# Designing a minibinder for a nuclear transport factor 2 family protein

The target is a nuclear transport factor 2 family protein from Actinomycetes.

Target sequence: MANENVIRSFYKARSDGDTKTLHALLAPDVRWHEPGNEDYSGTHQGRETVLKLLDDLKQATNGTFTLEPTAFLTTDEHVVAKIRWSASRGETHVRGNEIAIYRLTSAKIAEAWFHVDGYDPKALSEVFSLP

Starting binder sequence: MSEIITIEELKEFGVPLLKYIDNYAPKDKNDEEIRKRFFEFMDEMEEKIKNGQPVTADEFLERFFKIIDRQ

Predicted complex (target, then binder):
């Protein structure tokens, strides 16, 4: 349950724009693996790089990017989370689902992987386009 | 105490976990064996739940990670 609370707090901090809490819950050498072929796709290495990524995604959506975790599978080393998410940019809206796998060490996120589906690909690219 | 996995959760976690295997596991002969073990594991978990034998998140994830670590 302790690792589940870390992930719950992480999603709350993402929704709130609480960078201090995000910083506290990420391991310094975190590896963050975004799938696909979007501007943000790829492996992001290090806490400061991940914090910038999360901030960029929040700003690209004018603060509308919200993530609602709905279920967790939790062990001593991992959390698998099921998430509903949505975001807007201008008059374009996108929503979808996400499954996230988090590996935790000492109650901090050390590594993360994602699968995202249930979205309109064109709307996703438009809403989350980074300059 | 670990949470009990439902049939619906098993189905919803199956696709993301397979994508994890495909995207992050080394591509060689072992990838094909890991996929086979994963499908056998998912079938086993489904049968346990259908037969009224609870499957905990601890059991499920520990077995899953042993499969991808080739143990």
């Amino acid at each position: 349950m302790a690792n589940e609370n870390v992930i719950r707090s992480f999603y709350k901090a993402r929704s709130d724009g609480d960078t201090k809490t995000l910083h506290a819950l990420l391991a310094p050498d975190v590896r963050w693996h975004e799938p696909g072929n979007e501007d943000y796709s790829g492996t992001h290495q290090g806490r400061e790089t991940v914090l910038k990524l999360l901030d960029d995604l929040k700003q690209a959506t004018n603060g509308t990017f919200t993530l609602e975790p709905t279920a967790f599978l939790t062990t001593d080393e991992h959390v698998v989370a099921k998430i509903r998410w949505s975001a807007s940019r201008g008059e374009t809206h996108v929503r979808g689902n996400e499954i996230a796998i988090y590996r935790l060490t000492s109650a901090k996120i050390a590594e993360a992987w994602f699968h995202v589906d249930g979205y309109d690909p064109k709307a996703l690219s438009e809403v989350f386009s980074l300059p | 105490m670990s949470e009990i996995i439902t049939i619906e959760e098993l189905k919803e976690f199956g696709v993301p976990l397979l994508k994890y295997i495909d995207n992050y596991a080394p591509k060689d002969k072992n990838d094909e064996e890991i996929r086979k073990r994963f499908f056998e594991f998912m079938d086993e978990m489904e049968e346990k739940i259908k037969n009224g034998q609870p499957v905990t998140a601890d059991e499920f994830l520990e077995r899953f990670f042993k499969i991808i670590d080739r143990q």

All structures and binding changes here are computed predictions, unconfirmed by measurement.

## Helix 1 and the target's strands

Is E12D with N23S, both in binder helix 1, harmful or helpful to the complex?

Result: Helpful, by prediction. Like the glutamate it replaces, Asp12 lies against target Lys82 and forms a salt bridge with it, but it adds a backbone hydrogen bond to that residue. Asn23 has no stable partner, whereas Ser23 touches target His115 and hydrogen-bonds to it. The shorter side chains may place their polar groups better, though neither mutation can be credited alone. This mutant becomes the baseline, the best design so far and the one on which further mutations are made.

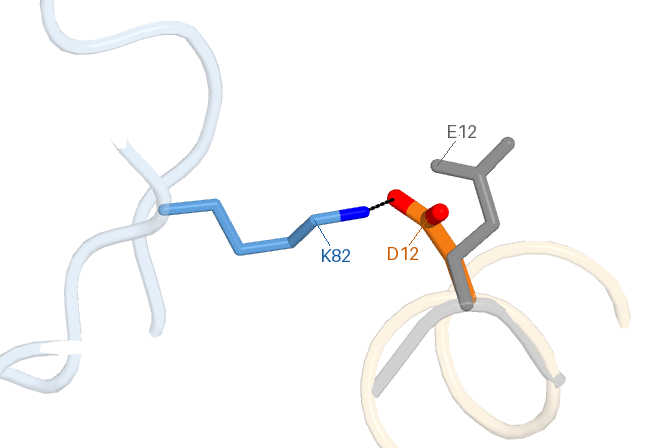
E12D beside target Lys82, with the old side chain in gray, the new one in orange and the target in blue. These views use one predicted model apiece and draw its polar contacts as dashes; some don't hold up in repeat predictions, and the text doesn't count them.

Should P16I, in binder helix 1, be avoided?

Result: Yes, predicted binding drops sharply. Pro16 nestles against target Lys82 and Ile99, while the isoleucine mutant cannot be placed reliably on the target. The compact proline ring probably fits a space that a branched side chain does not, or it may shape the helix. Pro16 stays.

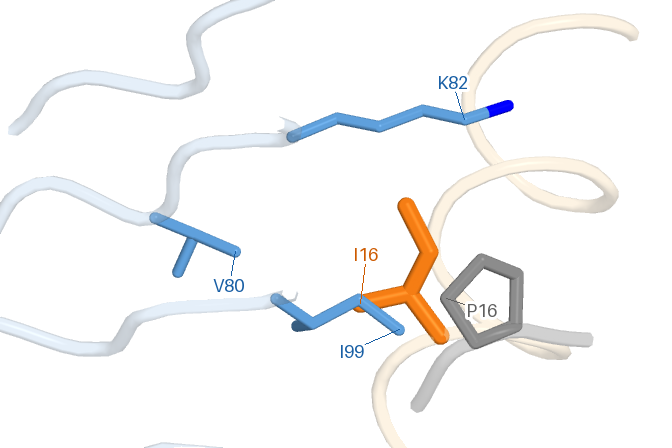
P16I with target Val80, Lys82 and Ile99.

Is F13H, in the same helix, an improvement or a regression over the baseline?

Result: A large predicted regression. Binder Phe13 covers target Ala71, Phe72, Leu73, Val80 and Lys82, a mostly nonpolar patch of strand. With histidine, no dependable complex emerges. A smaller, more polar ring is probably a poor match for this surface, and Phe13 is kept.

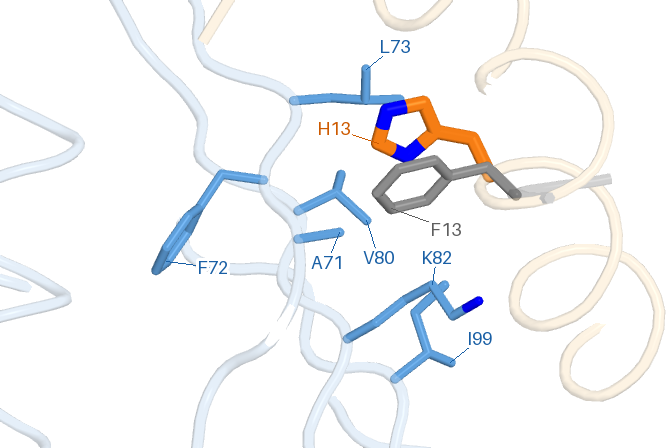
F13H overlaid on the baseline complex, with target Ala71, Phe72, Leu73, Val80, Lys82 and Ile99.

What is the expected binding outcome of L17Y, one turn further along helix 1?

Result: Probably much weaker binding. Binder Leu17 rests on target Ile99, and replacing it with tyrosine leaves the binder's position uncertain. The larger ring and its hydroxyl may be hard to accommodate where an aliphatic side chain fits. The baseline is unchanged.

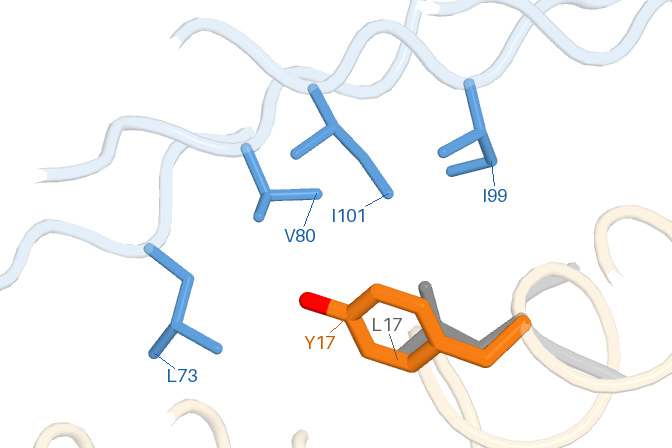
L17Y with target Leu73, Val80, Ile99 and Ile101.

Is the helix 1 mutant D12T likely to gain or lose affinity for the target?

Result: Likely to lose affinity. Binder Asp12 holds target Lys82 through packing, a salt bridge and a backbone hydrogen bond, but Thr12 only grazes target Ala71 and Lys82. Elsewhere, binder Ala57 reaches target Leu73, and binder Glu3 is no longer near the like-charged target Glu4. These shifts apparently do not make up for the looser hold on Lys82, and Asp12 stays.

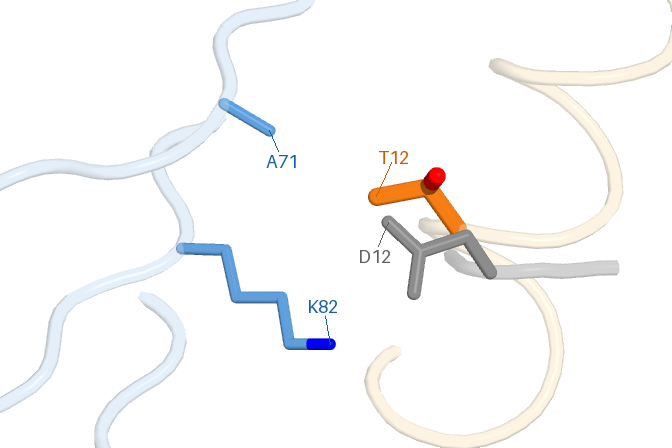
D12T with target Ala71 and Lys82.

Does combining D12E and K19P in helix 1 harm or help the complex?

Result: It is predicted to harm it. Glu12 keeps the salt bridge to target Lys82 but lacks the backbone hydrogen bond. Pro19 still touches target His115 but cannot form the salt bridge that Lys19 makes with target Asp117.

Packing also shifts: binder Leu17 moves from target Ile99 to Ile101, binder Ala57 replaces Ile5 on target Leu73, and binder Tyr20 leaves target His115. Lost polar contacts or a proline-distorted helix could be responsible. Neither mutation is kept.

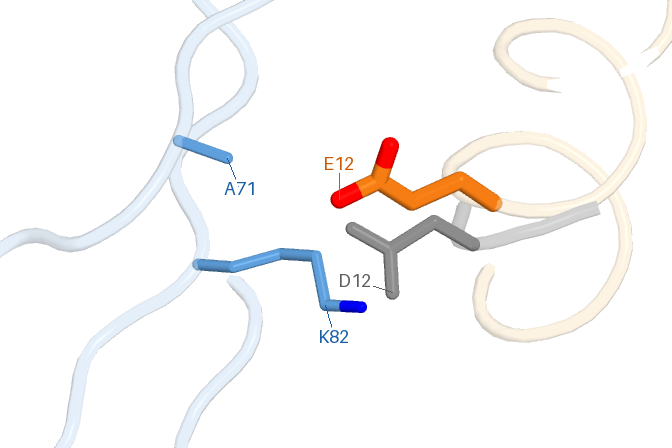
D12E with target Ala71 and Lys82.

## The face formed by helices 1 and 3

Is I68R, near the end of binder helix 3, a mutation to avoid?

Result: No, it greatly boosts predicted binding. Ile68 makes no lasting contact with the target, and the longer Arg68 just brushes target Trp113. Binder Phe13 also gains target Ile99, and binder Phe64 gains target Ile101. Arginine can lie favorably against an aromatic ring, but so light a touch hardly explains the gain, and the added nonpolar packing may contribute. I68R joins the baseline.

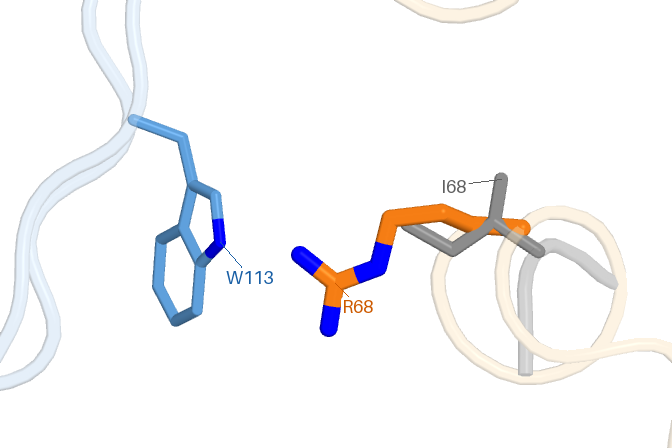
I68R with target Trp113.

In terms of binding, does L17P in helix 1 improve on the baseline or fall behind it?

Result: It is predicted to fall far behind. Binder Leu17 contacts target Ile99, whereas the proline mutant has no convincing bound arrangement. Proline lacks a backbone NH and, directly after Pro16, may disrupt the helix. Together with L17Y, this suggests that the site suits a medium-sized, helix-friendly nonpolar residue. Leu17 remains.

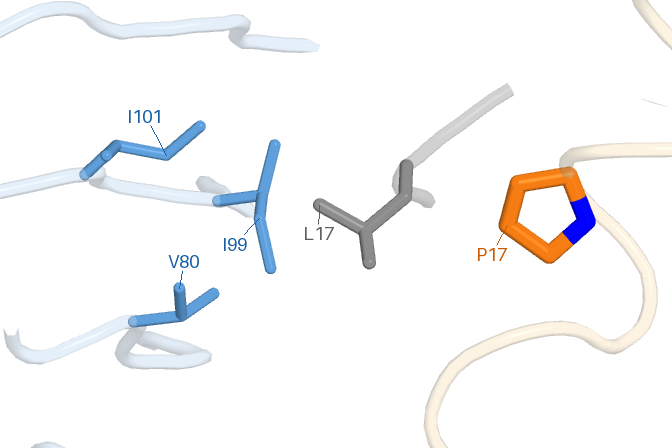
L17P overlaid on the baseline complex, with target Val80, Ile99 and Ile101.

What binding outcome is expected from F13W in helix 1 together with F65Y in helix 3?

Result: Probably greatly diminished binding. Trp13 keeps all the partners of Phe13 and adds target Ala81, while Tyr65 meets target His78 and Ile101 as Phe65 does. However, binder Asp12 loses its packing and salt bridge with target Lys82, and binder Leu17 loses target Ile99. The bulkier tryptophan may displace its neighbors, or the tyrosine hydroxyl may be costly to bury. Both phenylalanines are retained.

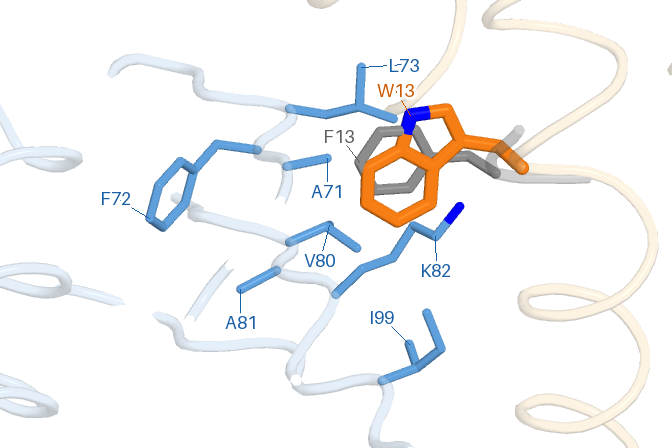
F13W with target Ala71, Phe72, Leu73, Val80, Ala81, Lys82 and Ile99.

Is K19M, in helix 1, likely to raise or lower affinity?

Result: Likely neither; predicted affinity holds about level. Binder Lys19 lies against target His115 and forms a salt bridge with target Asp117. Methionine gives up the charge but touches both residues, so its packing may compensate, or the bridge may be worth little. The baseline keeps Lys19.

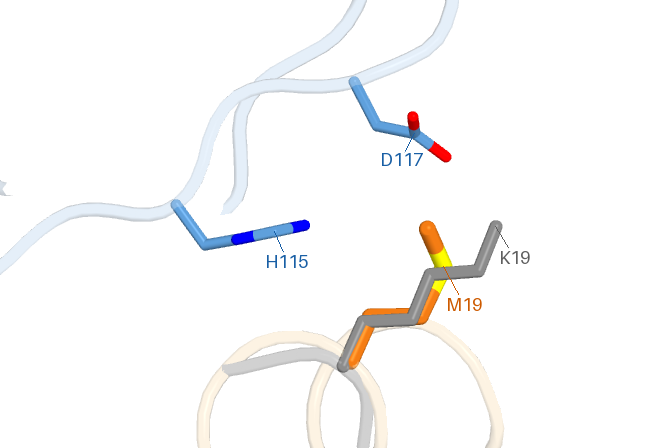
K19M with target His115 and Asp117.

## The turn between helices 1 and 2

Are A25K in helix 1, P26V in the following loop and D31L in helix 2 together harmful or helpful?

Result: Helpful, in the model. None of these binder positions has a steady contact with the target before or after mutation. Even so, binder Leu17 gains target Ile101, and binder Arg68 settles against target Trp113. The effect is probably indirect, perhaps a change in how the helices sit together, and cannot be assigned to one mutation. All three are carried forward.

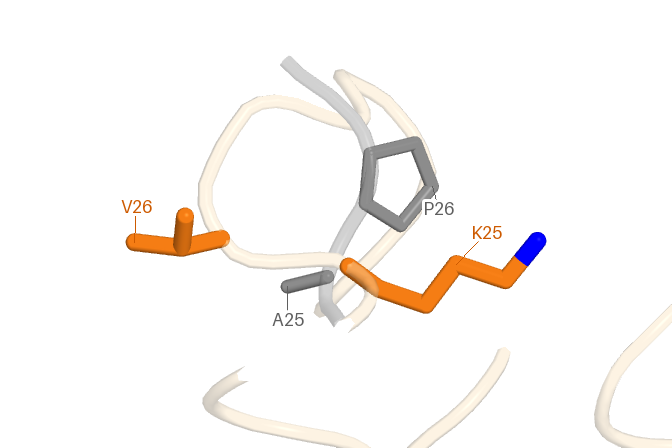
A25K and P26V, with no target residue near enough to show.

## Helix 3 and the N-terminal loop

Should F65G, in binder helix 3, be avoided?

Result: Yes, modelled binding falls steeply. Phe65 presses against target His78 and Ile101, and the glycine mutant finds no reliable placement. Glycine removes the whole side chain and favors helices poorly, so both packing and fold may suffer. Phe65 stays.

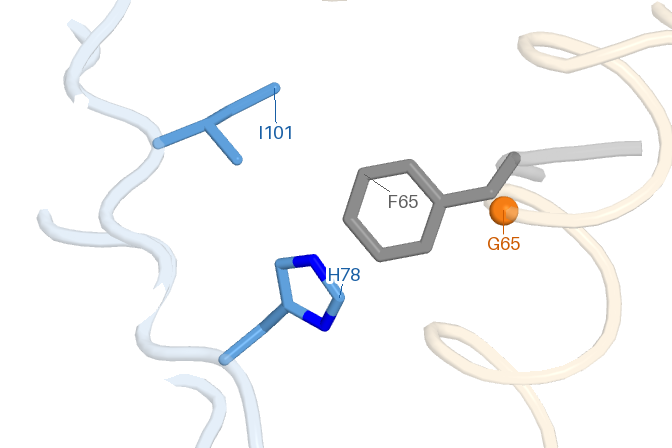
F65G with target His78 and Ile101.

Is E3F, in the binder's N-terminal loop, an improvement or a regression?

Result: A large computed regression. Binder Glu3 sits near target Glu4, so removing its charge might seem useful, yet the phenylalanine mutant yields no trustworthy complex. The contacts do not explain this, and the mutation is dropped.

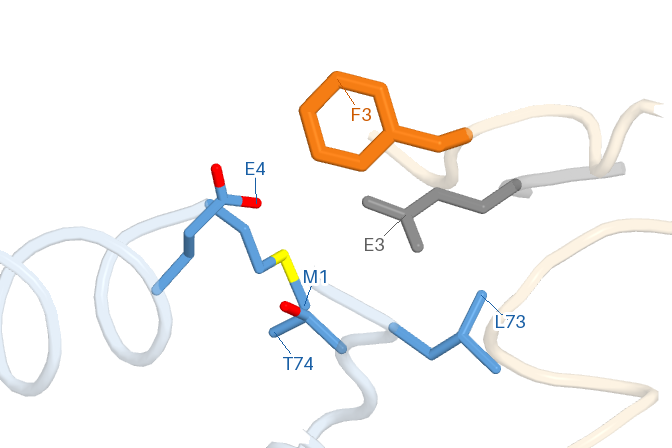
E3F with target Met1, Glu4, Leu73 and Thr74.

What is the expected outcome of F60E with F65L, both in helix 3?

Result: Probably far weaker binding. In the baseline, Phe60 rests on target Leu73, and Phe65 on target His78 and Ile101. How the double mutant would dock is unclear. Glutamate brings a charge to a nonpolar contact and leucine offers less surface than phenylalanine, so either could be costly. Neither is adopted.

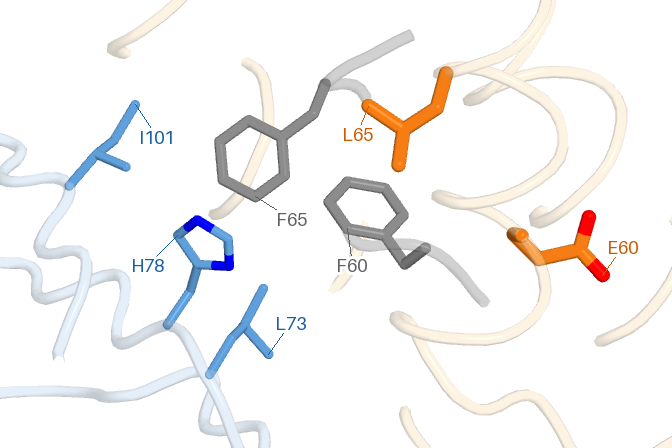
F60E and F65L overlaid on the baseline complex, with target Leu73, His78 and Ile101.

Is the I5W mutant, altered in the N-terminal loop, likely to gain or lose affinity?

Result: It is predicted to gain affinity. Binder Ile5 touches target Leu73, while Trp5 has no stable target partner. Instead, binder Met1 now lies on Leu73 and forms backbone-to-backbone hydrogen bonds with target Phe72 and Thr74. Binder Glu3 also leaves the vicinity of target Glu4.

Tryptophan seems to rearrange the loop so that the terminus pairs with the target strand. Binder Asp12 loses its salt bridge to target Lys82, suggesting that this bridge is dispensable here. I5W enters the baseline.

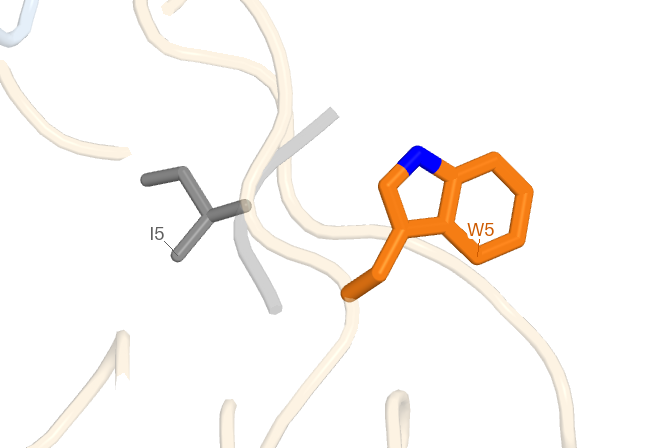
I5W with the two binders superimposed and no target residue near enough to show.

Is the combination of R37D in helix 2, P54E in the next loop and D58V in helix 3 harmful or helpful?

Result: Very harmful, by prediction. Binder positions 37 and 54 have no steady target contact in either form. Asp58 sits against target Thr75, whereas Val58 only skims target Thr74. Binder Met1 loses both backbone hydrogen bonds, and binder Trp5 replaces Ile4 on target Leu73. Undoing the terminal pairing may explain the loss, though no single mutation is isolated. The baseline stands.

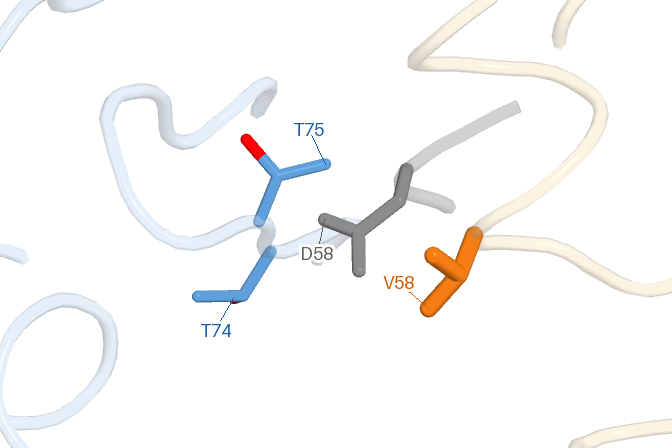
D58V, from the mutant also carrying R37D and P54E, with target Thr74 and Thr75.

Should D58V be avoided when combined with I7L in helix 1 and E46S in helix 2?

Result: Yes, expected binding drops sharply. Binder positions 7 and 46 lack steady target contacts before and after, and Val58 trades the packing of Asp58 on target Thr75 for a faint touch on Thr74 and Thr75. Binder Met1 loses target Leu73 and its hydrogen bond to target Thr74, while binder Trp5 again takes the place of Ile4 on Leu73. D58V is the common suspect in this mutant and the previous one, but it is never tested alone. None of these mutations is kept.

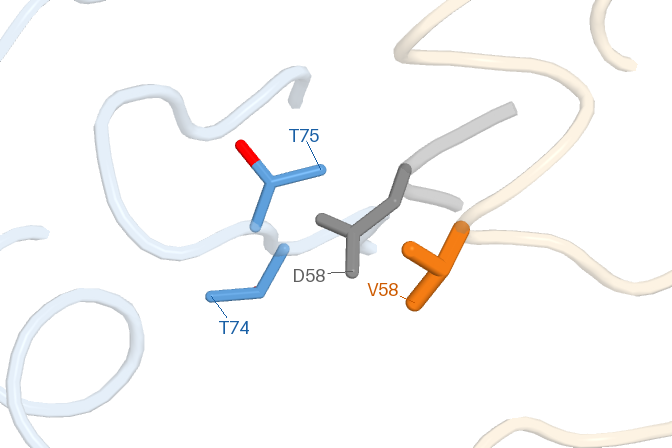
D58V, from the mutant also carrying I7L and E46S, with target Thr74 and Thr75.

## The whole interface

The best design carries I5W, E12D, N23S, A25K, P26V, D31L and I68R. It is predicted to bind far better than the starting binder, and its interface is modelled with confidence.

Final binder sequence: MSEIWTIEELKDFGVPLLKYIDSYKVKDKNLEEIRKRFFEFMDEMEEKIKNGQPVTADEFLERFFKIRDRQ

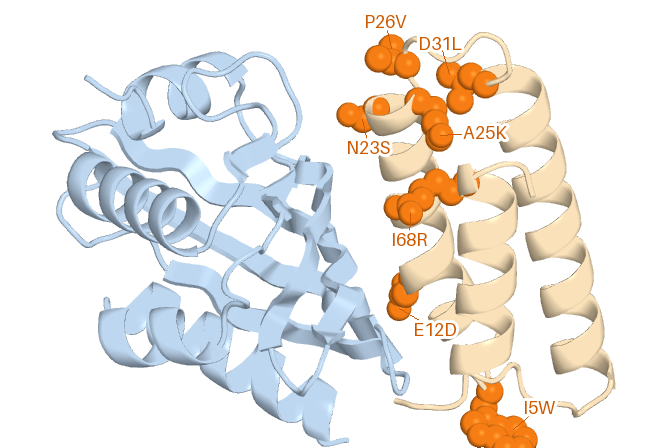
The final complex, with the target in pale blue, the binder in pale orange and side chains that differ from the start as orange spheres.

The predictions favor a closely fitted nonpolar face over target Leu73, Val80, Ile99 and Ile101. On the binder, that means phenylalanine at 13 and 65, compact proline at 16 and leucine at 17, supported by Phe60, Leu61 and Phe64. Beside this core, binder Tyr20, Tyr24 and Arg68 offer rings and a long cationic side chain to target Trp113.

At the edges, they favor aspartate at binder position 12 with its backbone hydrogen bond to target Lys82, Asp58 against target Thr75, and an N-terminus paired with target Phe72 and Thr74, as seen with Trp5. Binder position 19 accepts either lysine or methionine.

They disfavor histidine at 13, isoleucine at 16, tyrosine or proline at 17, glycine at 65, threonine at 12 and phenylalanine at 3. F13W, K19P, D58V, F60E, F65L and F65Y also warrant caution, although each appears only in combination. Positions away from the target deserve attention too, because mutations there can shift the predicted contacts of the residues that carry the interface.